The target is a Prop effector from Pectobacteriaceae, or possibly one domain of it. The binding site is largely helical and combines a hydrophobic patch with charged and polar side chains.

Target sequence: MMTENTRTVLRLKRATVSTATTSGHVTADTSRATEKTSNKQNRKNRKKLERLVSLWPDAFNLENPRPLAIGIDKAMAADIERRQLSGAGSLRFSLGLYVHRSAYIKALAAGGQRYDLNGNPQGDVTAEQQERARAQRKQKKALRTEDAKCD

The binder is a 67-residue minibinder with three helices.

Starting sequence: SEYIRRELQRIMDFLENNEDGTISDAEYRSFMRTLERLMRMARGSARLRYNVLNMKYMVETYKHGDY

Predicted starting complex, target first:
């Protein structure tokens, strides 16, 4: 059984089918419901980030992050298995949330050393990676500035 | 904007339930096509474009594995 291929096809069809949309012109109620859903997601994401930090406090710091070692996801998976931690998929997702926080992208743009799960140096941020982070920061800042002007 | 937020949530949910931690070429192309469409639909809202842009970067991280 080719589980990866089967799961890939199901994921594509599921993503495509998930375009089901409620029709209608009740924008005020829909906007309020959409805002409540976004706030709920933000609270879930914060809890996921807090768990990530609690499990690996030498690697993750929400206020003062440092660039993570390449392969940190594999190191996490190995540690999760060794410690028999629950929620491996959730923790992997939490890593994704973490590396897209503005503070992390700022740290990546500043460059320097990368650090493993234990806080030990392992590798460096390459010049190319630095430039990608700087471009990402610039793009996001421009949109945040535009959004603030429209308020 | 309800449609855009729902589509972003569906991509988020897919990534959240992804046990592999990566996505295939086919998944990546499908998500990027969707995100490009959502970006066009969000032309009138910098907030929605910001949200779409964040999802685009998240999908790229899953595809390339760079952290």
């Amino acid at each position: 059984m080719m589980t990866e291929n089967t799961r890939t096809v199901l994921r594509l069809k599921r993503a495509t089918v998930s375009t089901a949309t409620t029709s209608g012109h009740v924008t005020a109620d829909t906007s309020r419901a959409t805002e409540k859903t976004s706030n709920k997601q933000n609270r879930k994401n914060r809890k996921k980030l807090e768990r990530l930090v609690s499990l690996w406090p030498d690697a993750f710091n929400l206020e003062n992050p440092r660039p993570l070692a390449i392969g940190i996801d594999k190191a996490m998976a190995a540690d999760i298995e060794r410690r028999q931690l629950s929620g491996a998929g959730s923790l992997r997702f939490s890593l994704g949330l973490y590396v897209h926080r503005s503070a992390y992208i700022k740290a990546l743009a500043a460059g320097g050393q990368r650090y493993d799960l234990n806080g030990n140096p392992q590798g460096d941020v390459t010049a190319e990676q630095q430039e990608r982070a700087r471009a990402q920061r610039k793009q996001k800042k421009a949109l945040r500035t535009e959004d603030a002007k429209c308020d | 904007s309800e449609y855009i937020r729902r589509e972003l949530q569906r991509i988020m949910d897919f990534l959240e339930n992804n046990e592999d931690g990566t996505i295939s070429d086919a998944e990546y192309r499908s998500f990027m096509r969707t995100l490009e469409r959502l970006m066009r639909m969000a032309r009138g809202s910098a907030r929605l474009r910001y949200n779409v842009l964040n999802m685009k970067y998240m999908v790229e991280t899953y595809k390339h594995g760079d952290y």

At the start, binder helix 1 lies against target Gln41, Lys48 and Phe93. Helix 3 spans the target stretches from Phe93 to His100 and from Gln136 to Asp151, while the binder's last residue, Tyr67, rests on target Ile72, Asp73, Leu95 and Val99.

All structures and outcomes here are computational predictions about the interface, not measurements. Each mutant makes one or more swaps in the best design so far.

## Mutant 1

What's the predicted binding verdict on Asn18→Asp + Gly21→Tyr?

Result: Indifferent, with no real change. In a binder loop, Asp18 gains a salt bridge to target Arg11. Where glycine only grazed target Arg92, Tyr21 packs against Ala88 and Arg92 and forms a backbone hydrogen bond with the latter. The pose shifts, and the added contacts bring no net benefit, so the starting design stays.

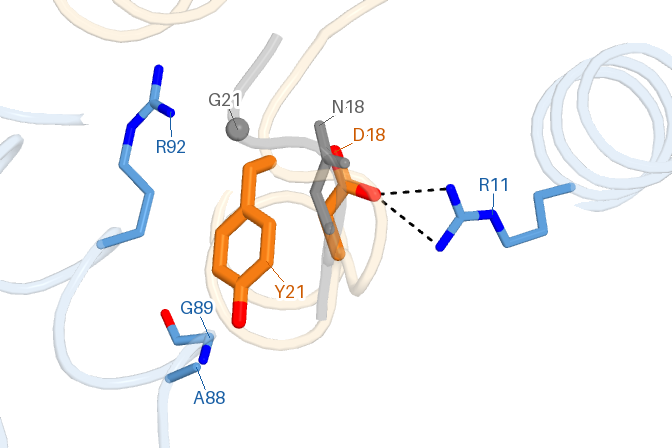
Asn18→Asp + Gly21→Tyr near target Arg11, Ala88 and Arg92, with old side chains gray, new ones orange and target residues blue. The close-ups each come from a single predicted structure, whose polar contacts are dashed; some don't hold up in repeat predictions, and the text doesn't count them.

## Mutant 2

True or false: Arg5→Leu is predicted to weaken binding?

Result: False; modelled binding barely shifts. Arg5 in binder helix 1 has no stable partner, and leucine merely brushes target Leu10 and Arg11. Little is lost or gained, and the swap is dropped.

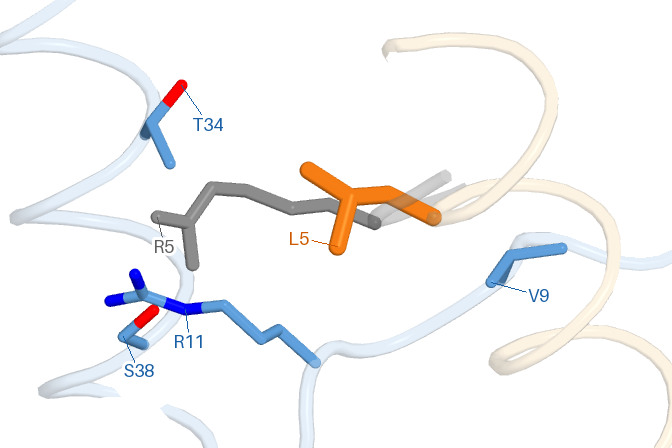
Arg5→Leu with target Val9, Arg11, Thr34 and Ser38.

## Mutant 3

Which is predicted to bind more tightly, the Arg49→Glu mutant or the best design so far?

Result: Neither; they look equivalent. Reversing this charge in binder helix 3 removes a salt bridge to target Glu146, but glutamate still packs against target Leu143. Binder Ala46 also reaches Leu143, and binder Glu2 hydrogen-bonds to target Thr34, which may compensate. Arg49 stays.

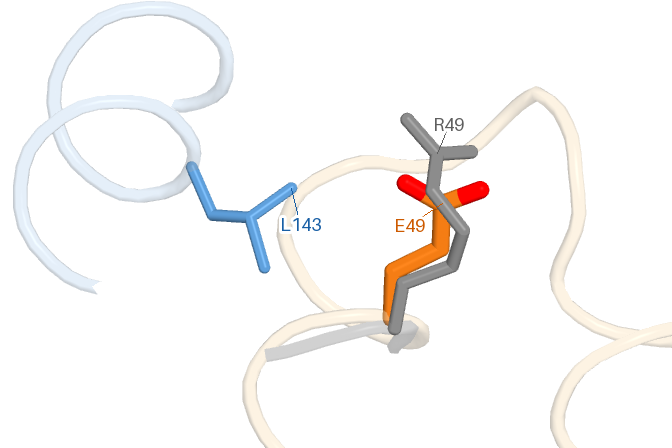
Arg49→Glu beside target Leu143, with the old binder laid onto the new pose.

## Mutant 4

How does Tyr57→Phe change predicted binding?

Result: It leaves it as is. Without its hydroxyl, this helix 3 residue loses a hydrogen bond to target Gln139, while the ring still lies against target His100, Gln136 and Lys140. The hydroxyl appears dispensable, but the swap is not kept.

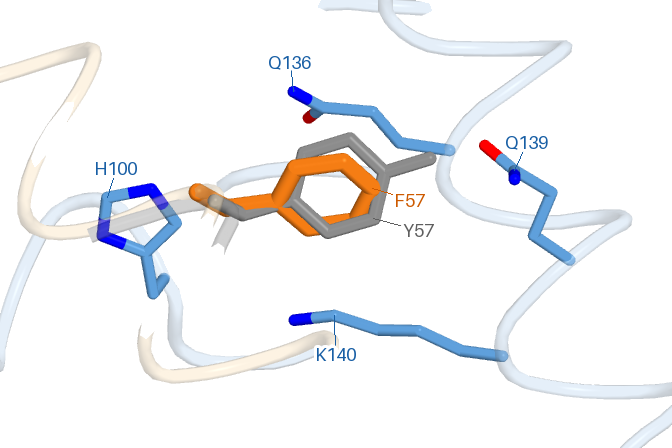
Tyr57→Phe among target His100, Gln136, Gln139 and Lys140.

## Mutant 5

What verdict describes the predicted binding consequence of Gln9→Thr?

Result: None. Gln9 in binder helix 1 hydrogen-bonds to target Gln41, whereas the shorter threonine makes no lasting contact. A new hydrogen bond from binder Tyr67 to target Arg92 may offset the loss. Gln9 stays.

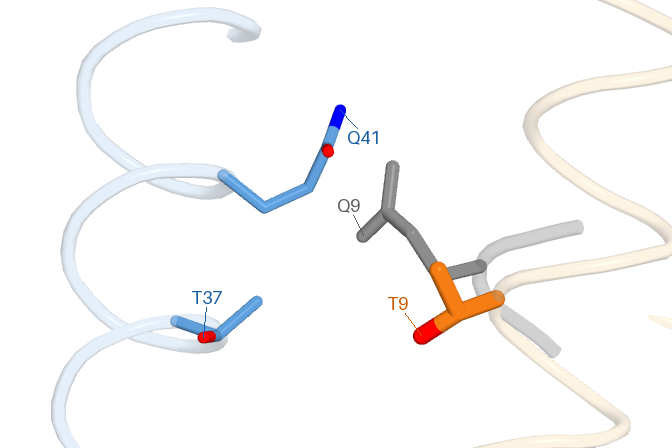
Gln9→Thr near target Thr37 and Gln41.

## Mutant 6

Is predicted binding worse or better with Ala26→Val + Glu27→Asp?

Result: Neither; it is essentially unchanged. Both positions are in binder helix 2. Glu27 only skims target Arg7 and Arg11, and Ala26, Val26 and Asp27 have no regular partner, so these positions seem peripheral. Neither swap is kept.

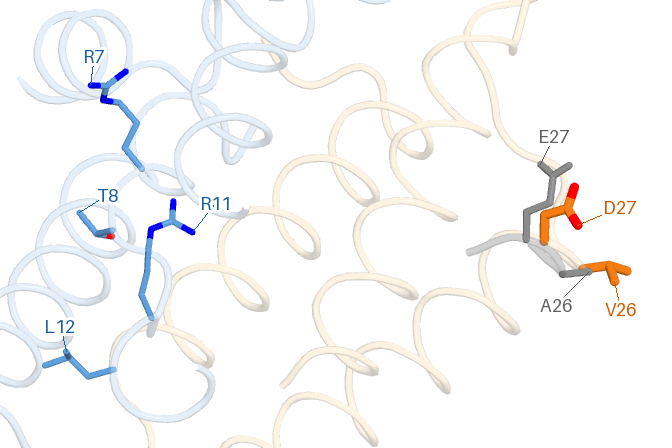
Ala26→Val + Glu27→Asp with target Arg7, Thr8, Arg11 and Leu12.

## Mutant 7

What's the computed binding verdict on Arg47→Leu?

Result: Indifferent. Arg47 in binder helix 3 forms salt bridges with target Asp147 and Asp151, and leucine retains only the packing against Asp147. These charge pairs may be worth little because water competes for them. Arg47 remains.

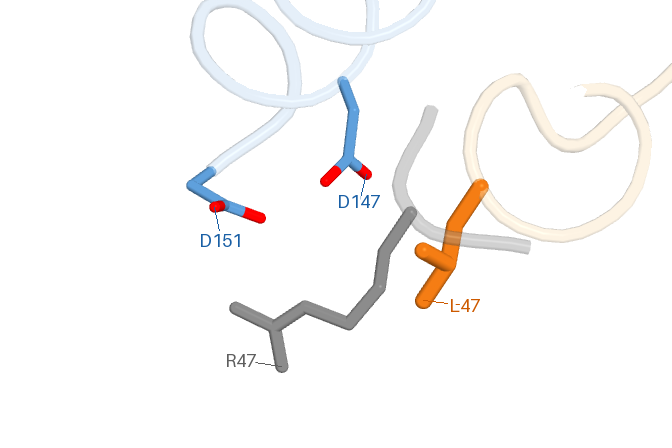
Arg47→Leu beside target Asp147 and Asp151.

## Mutant 8

True or false: Leu15→Trp + Tyr50→Ile is expected to make a weaker binder?

Result: True; predicted binding becomes far weaker. In binder helix 1, Trp15 meets target Phe93 as leucine did. In helix 3, Tyr50 covers target Lys140, Leu143 and Arg144, but isoleucine reaches only Leu143. As the pose shifts, binder Arg49 loses target Leu143 and Glu146, and binder Tyr57 loses target Lys140.

Removing the broad ring is a plausible cause, though the bulky tryptophan could also be responsible. Both swaps are discarded.

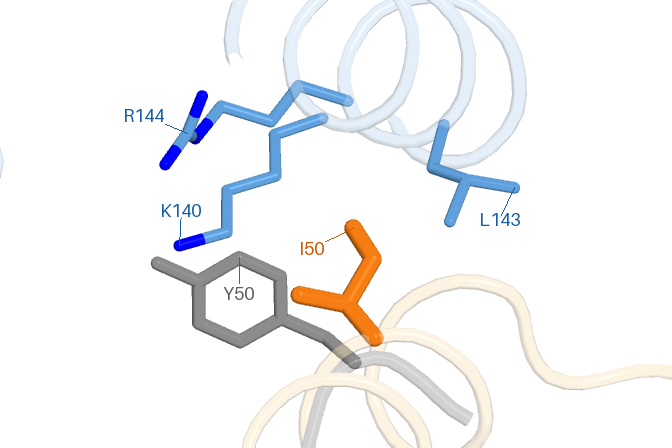
Tyr50→Ile with target Lys140, Leu143 and Arg144.

## Mutant 9

Which binds more tightly in the model, Asp20→Gln + Phe31→Ile or the best design so far?

Result: Neither has a clear edge. Binder loop position 20 has no persistent contact before or after. In helix 2, Ile31 finds target Val9, where phenylalanine had no firm partner, and binder Tyr50 gains a hydrogen bond to target Arg144. The contacts do not explain why this fails to help. The starting design stays.

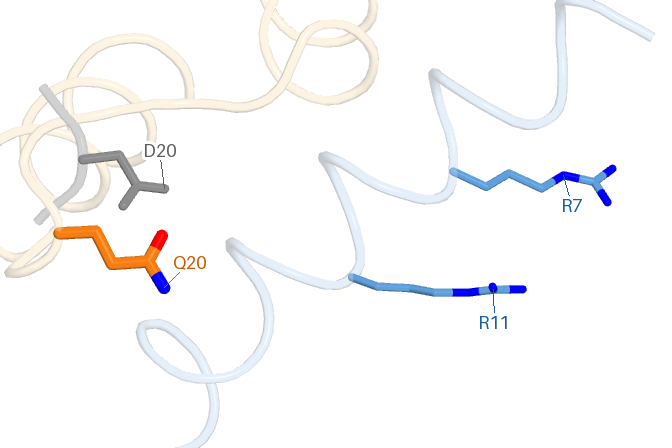
Asp20→Gln near target Arg7 and Arg11.

## Mutant 10

Briefly, what does Thr22→Ile + Tyr50→Phe do to modelled binding?

Result: It leaves it about the same. Binder loop position 22 engages the target with neither side chain. Phe50 preserves tyrosine's packing against target Lys140, Leu143 and Arg144. Set beside mutant 8, this suggests that the ring matters more than its hydroxyl, since a flat aromatic face can lie along the carbon stems of lysine and arginine. Neither swap is carried forward.

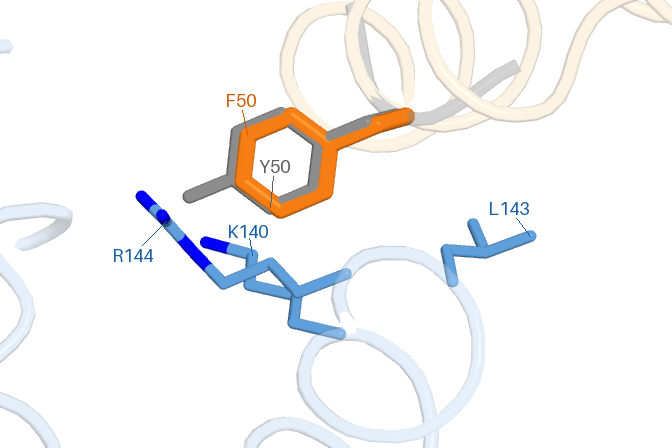
Tyr50→Phe with target Lys140, Leu143 and Arg144.

## Mutant 11

What is the expected effect of Ala46→Gly on binding?

Result: None. Ala46 in binder helix 3 rests against target Glu146 and Asp147. Glycine trades that for a backbone hydrogen bond to Asp147, while binder Arg47 loses its salt bridge to the same residue. The exchange appears even, and Ala46 stays.

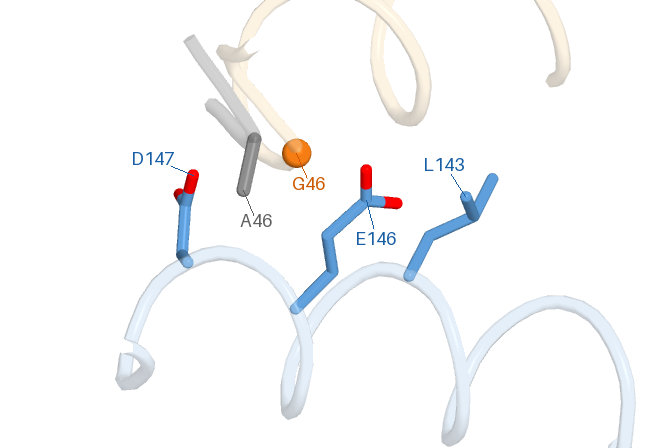
Ala46→Gly near target Leu143, Glu146 and Asp147.

## Mutant 12

Is computed binding worse or better with Glu16→Lys?

Result: Neither; it hardly changes. Glu16 in binder helix 1 packs against target Lys48 and Phe93 and forms a salt bridge with Lys48. Lysine keeps only the Phe93 contact, so the charge pair seems optional in this design. The swap is dropped.

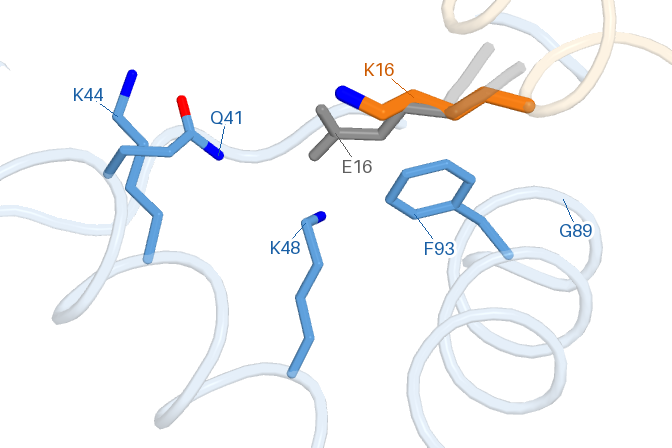
Glu16→Lys with target Lys44, Lys48 and Phe93.

## Mutant 13

What's the predicted binding verdict on Asn54→Met + Tyr57→Arg?

Result: Favorable, with far stronger binding predicted. Both swaps are in binder helix 3. Asn54 hydrogen-bonds to target Lys140, whereas methionine packs against it. Arg57 gives up tyrosine's contact with Lys140 but keeps the packing with target His100 and Gln136 and the hydrogen bonds to His100 and Gln139. Elsewhere, binder Met12 gains target Gln41, and binder Arg49 leaves target Leu143.

A flexible nonpolar chain may suit the lysine's stem better than a short amide does, but neither swap is tested alone, so the credit belongs to the pair. This becomes the best design so far.

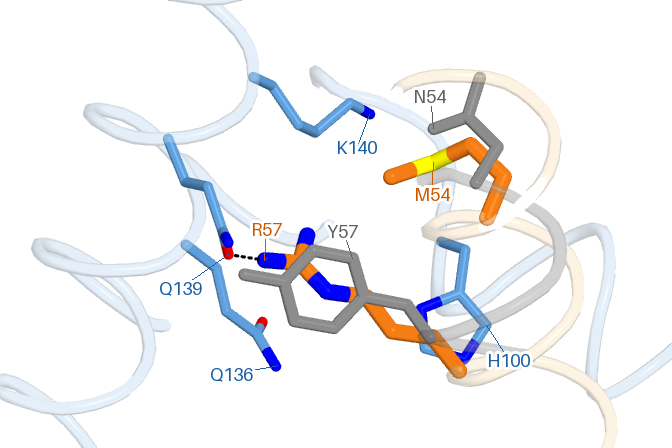
Asn54→Met + Tyr57→Arg among target His100, Gln136, Gln139 and Lys140.

## Mutant 14

True or false: Gln9→Asp + Asp20→Tyr weakens modelled binding?

Result: True, and by a large margin. Binder position 9 loses its hydrogen bond to target Gln41. In the best design so far, binder Asp20 forms a salt bridge with target Arg7, and tyrosine offers no stable contact in its place. The pose also shifts, and binder Met12, Met54 and Arg57 stop packing against target Gln41, Lys140 and His100, respectively.

Threonine at 9 and glutamine at 20 were tolerated in the starting design, so the lost hydrogen bond alone is an unlikely cause. The lost salt bridge or the wider loosening may matter more. Both swaps are discarded.

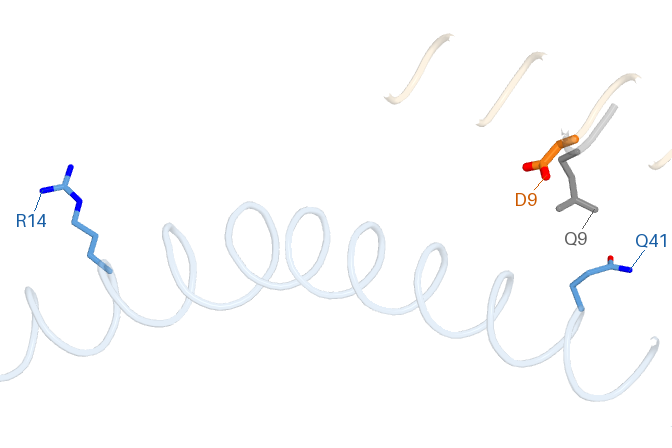
Gln9→Asp near target Arg14 and Gln41.

## Mutant 15

Which is expected to bind more tightly, Glu7→Ala + Glu16→Asp or the best design so far?

Result: Neither; they come out about level. Position 7 in binder helix 1 has no consistent partner either way. Asp16 loses the salt bridge that glutamate now makes with target Lys44, but keeps the Lys48 bridge and Phe93 packing and adds a hydrogen bond to target Ser90. Binder Tyr67 loses hydrogen bonding to target Asp73. Gains and losses seem to cancel, and neither swap is kept.

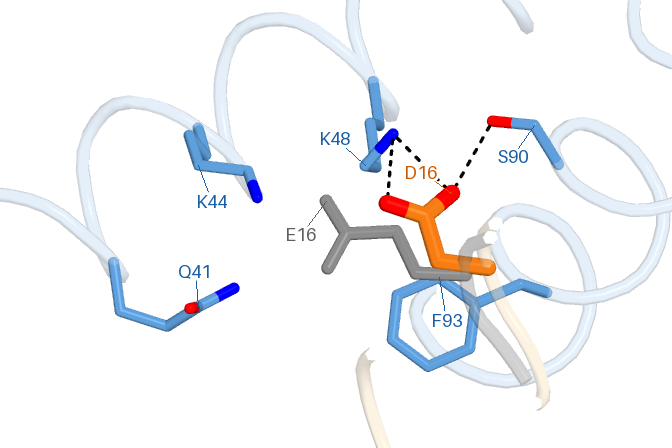
Glu16→Asp with target Lys44, Lys48, Ser90 and Phe93.

## Mutant 16

In short, how does Arg10→Lys + Glu16→Phe change predicted binding?

Result: It erodes it severely. Neither residue at position 10 of binder helix 1 holds on to the target. Phe16 still packs against target Lys48 and Phe93 but cannot form salt bridges with Lys44 and Lys48. Binder Gln9 and Met12 also lose target Gln41.

Since lysine was tolerated at 16, lost negative charge is probably not the whole story. A rigid nonpolar ring may fit poorly beside the target's lysines, although the swap at 10 cannot be ruled out. Both are dropped.

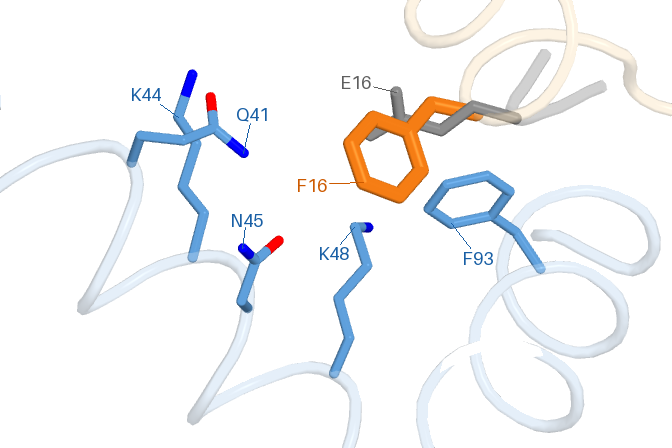
Glu16→Phe with target Gln41, Lys44, Lys48 and Phe93.

## Mutant 17

What verdict sums up the predicted binding consequence of Arg57→Trp?

Result: Improvement. Tryptophan gives up arginine's hydrogen bonds to target His100 and Gln139 but still packs against His100 and Gln136. In the shifted pose, binder Arg49 and Leu53 settle onto target Leu143, and binder Glu16 bonds backbone to backbone with target Ser90. Binder Gln9, Glu16 and Tyr62 lose polar links to target Gln41, Lys44 and Arg92, respectively.

The broad indole may seat helix 3 better, which fits the earlier hint from phenylalanine that the Gln139 bond is dispensable. Trp57 joins Met54 in the best design so far.

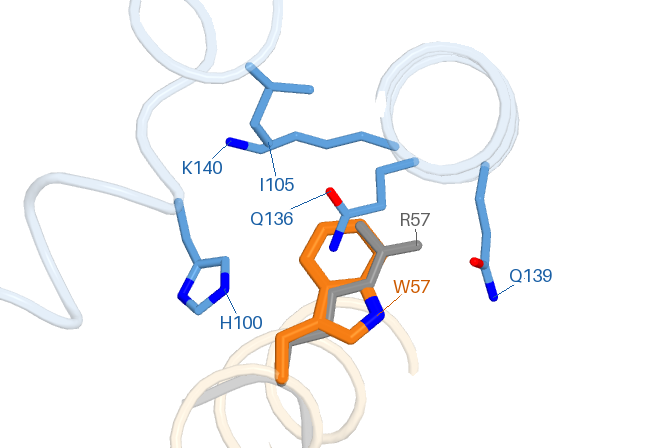
Arg57→Trp among target His100, Ile105, Gln136, Gln139 and Lys140.

## Mutant 18

Is modelled binding worse or better with Arg49→Ser?

Result: Worse. Serine loses the salt bridge to target Glu146 and scarcely reaches Leu143. Binder Thr61, Tyr62 and Asp66 also lose polar contacts with target Arg92, Phe93 and Arg132, respectively, although binder Glu16 regains target Lys44 and Tyr62 regains Arg92.

Glutamate at 49 lost the same salt bridge harmlessly while still packing against Leu143. Reach may therefore matter more than charge, though that test was made in the starting design. Arg49 stays.

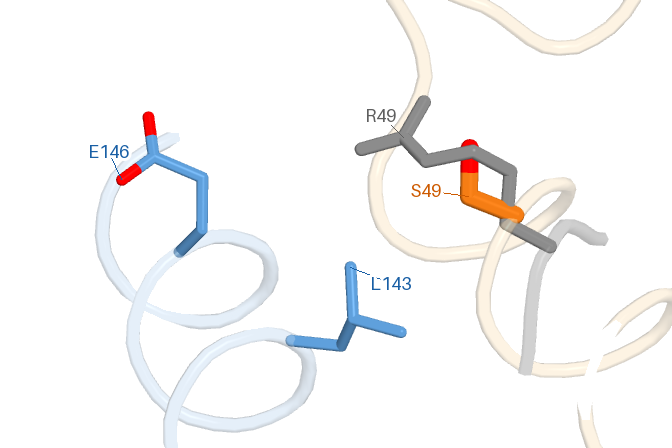
Arg49→Ser beside target Leu143 and Glu146.

## What this target wants

The best design overall is mutant 17. It differs from the start by Asn54→Met + Tyr57→Trp and is predicted to bind far better, with a confidently modelled interface.

Final sequence: SEYIRRELQRIMDFLENNEDGTISDAEYRSFMRTLERLMRMARGSARLRYNVLMMKWMVETYKHGDY

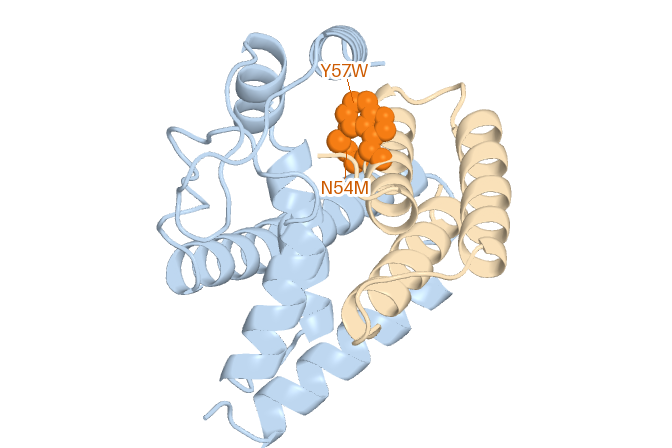
The whole final complex, with the target pale blue, the binder pale orange and the changed side chains, Met54 and Trp57, as orange spheres.

The predictions favor broad packing along binder helix 3. They prefer tryptophan at 57 against target His100 and Gln136, together with methionine at 54 against target Lys140. They also appear to favor an aromatic ring at 50 across target Lys140, Leu143 and Arg144, and a side chain at 49 long enough to join binder Leu53 on Leu143.

Target Phe93 gathers binder Met12, Leu15, Glu16 and Met58, and position 16 accepts a side chain of either charge. Binder Tyr67 covers target Ile72, Leu95 and Val99. Binder positions 12, 53, 58 and 67 are never varied, so their value is inferred from contacts alone.

The predictions disfavor serine at binder position 49 and the pairs Trp15 with Ile50, Asp9 with Tyr20, and Lys10 with Phe16. They give little reward for extra contacts at the periphery, and favor keeping helix 3 closely packed even at the cost of a hydrogen bond.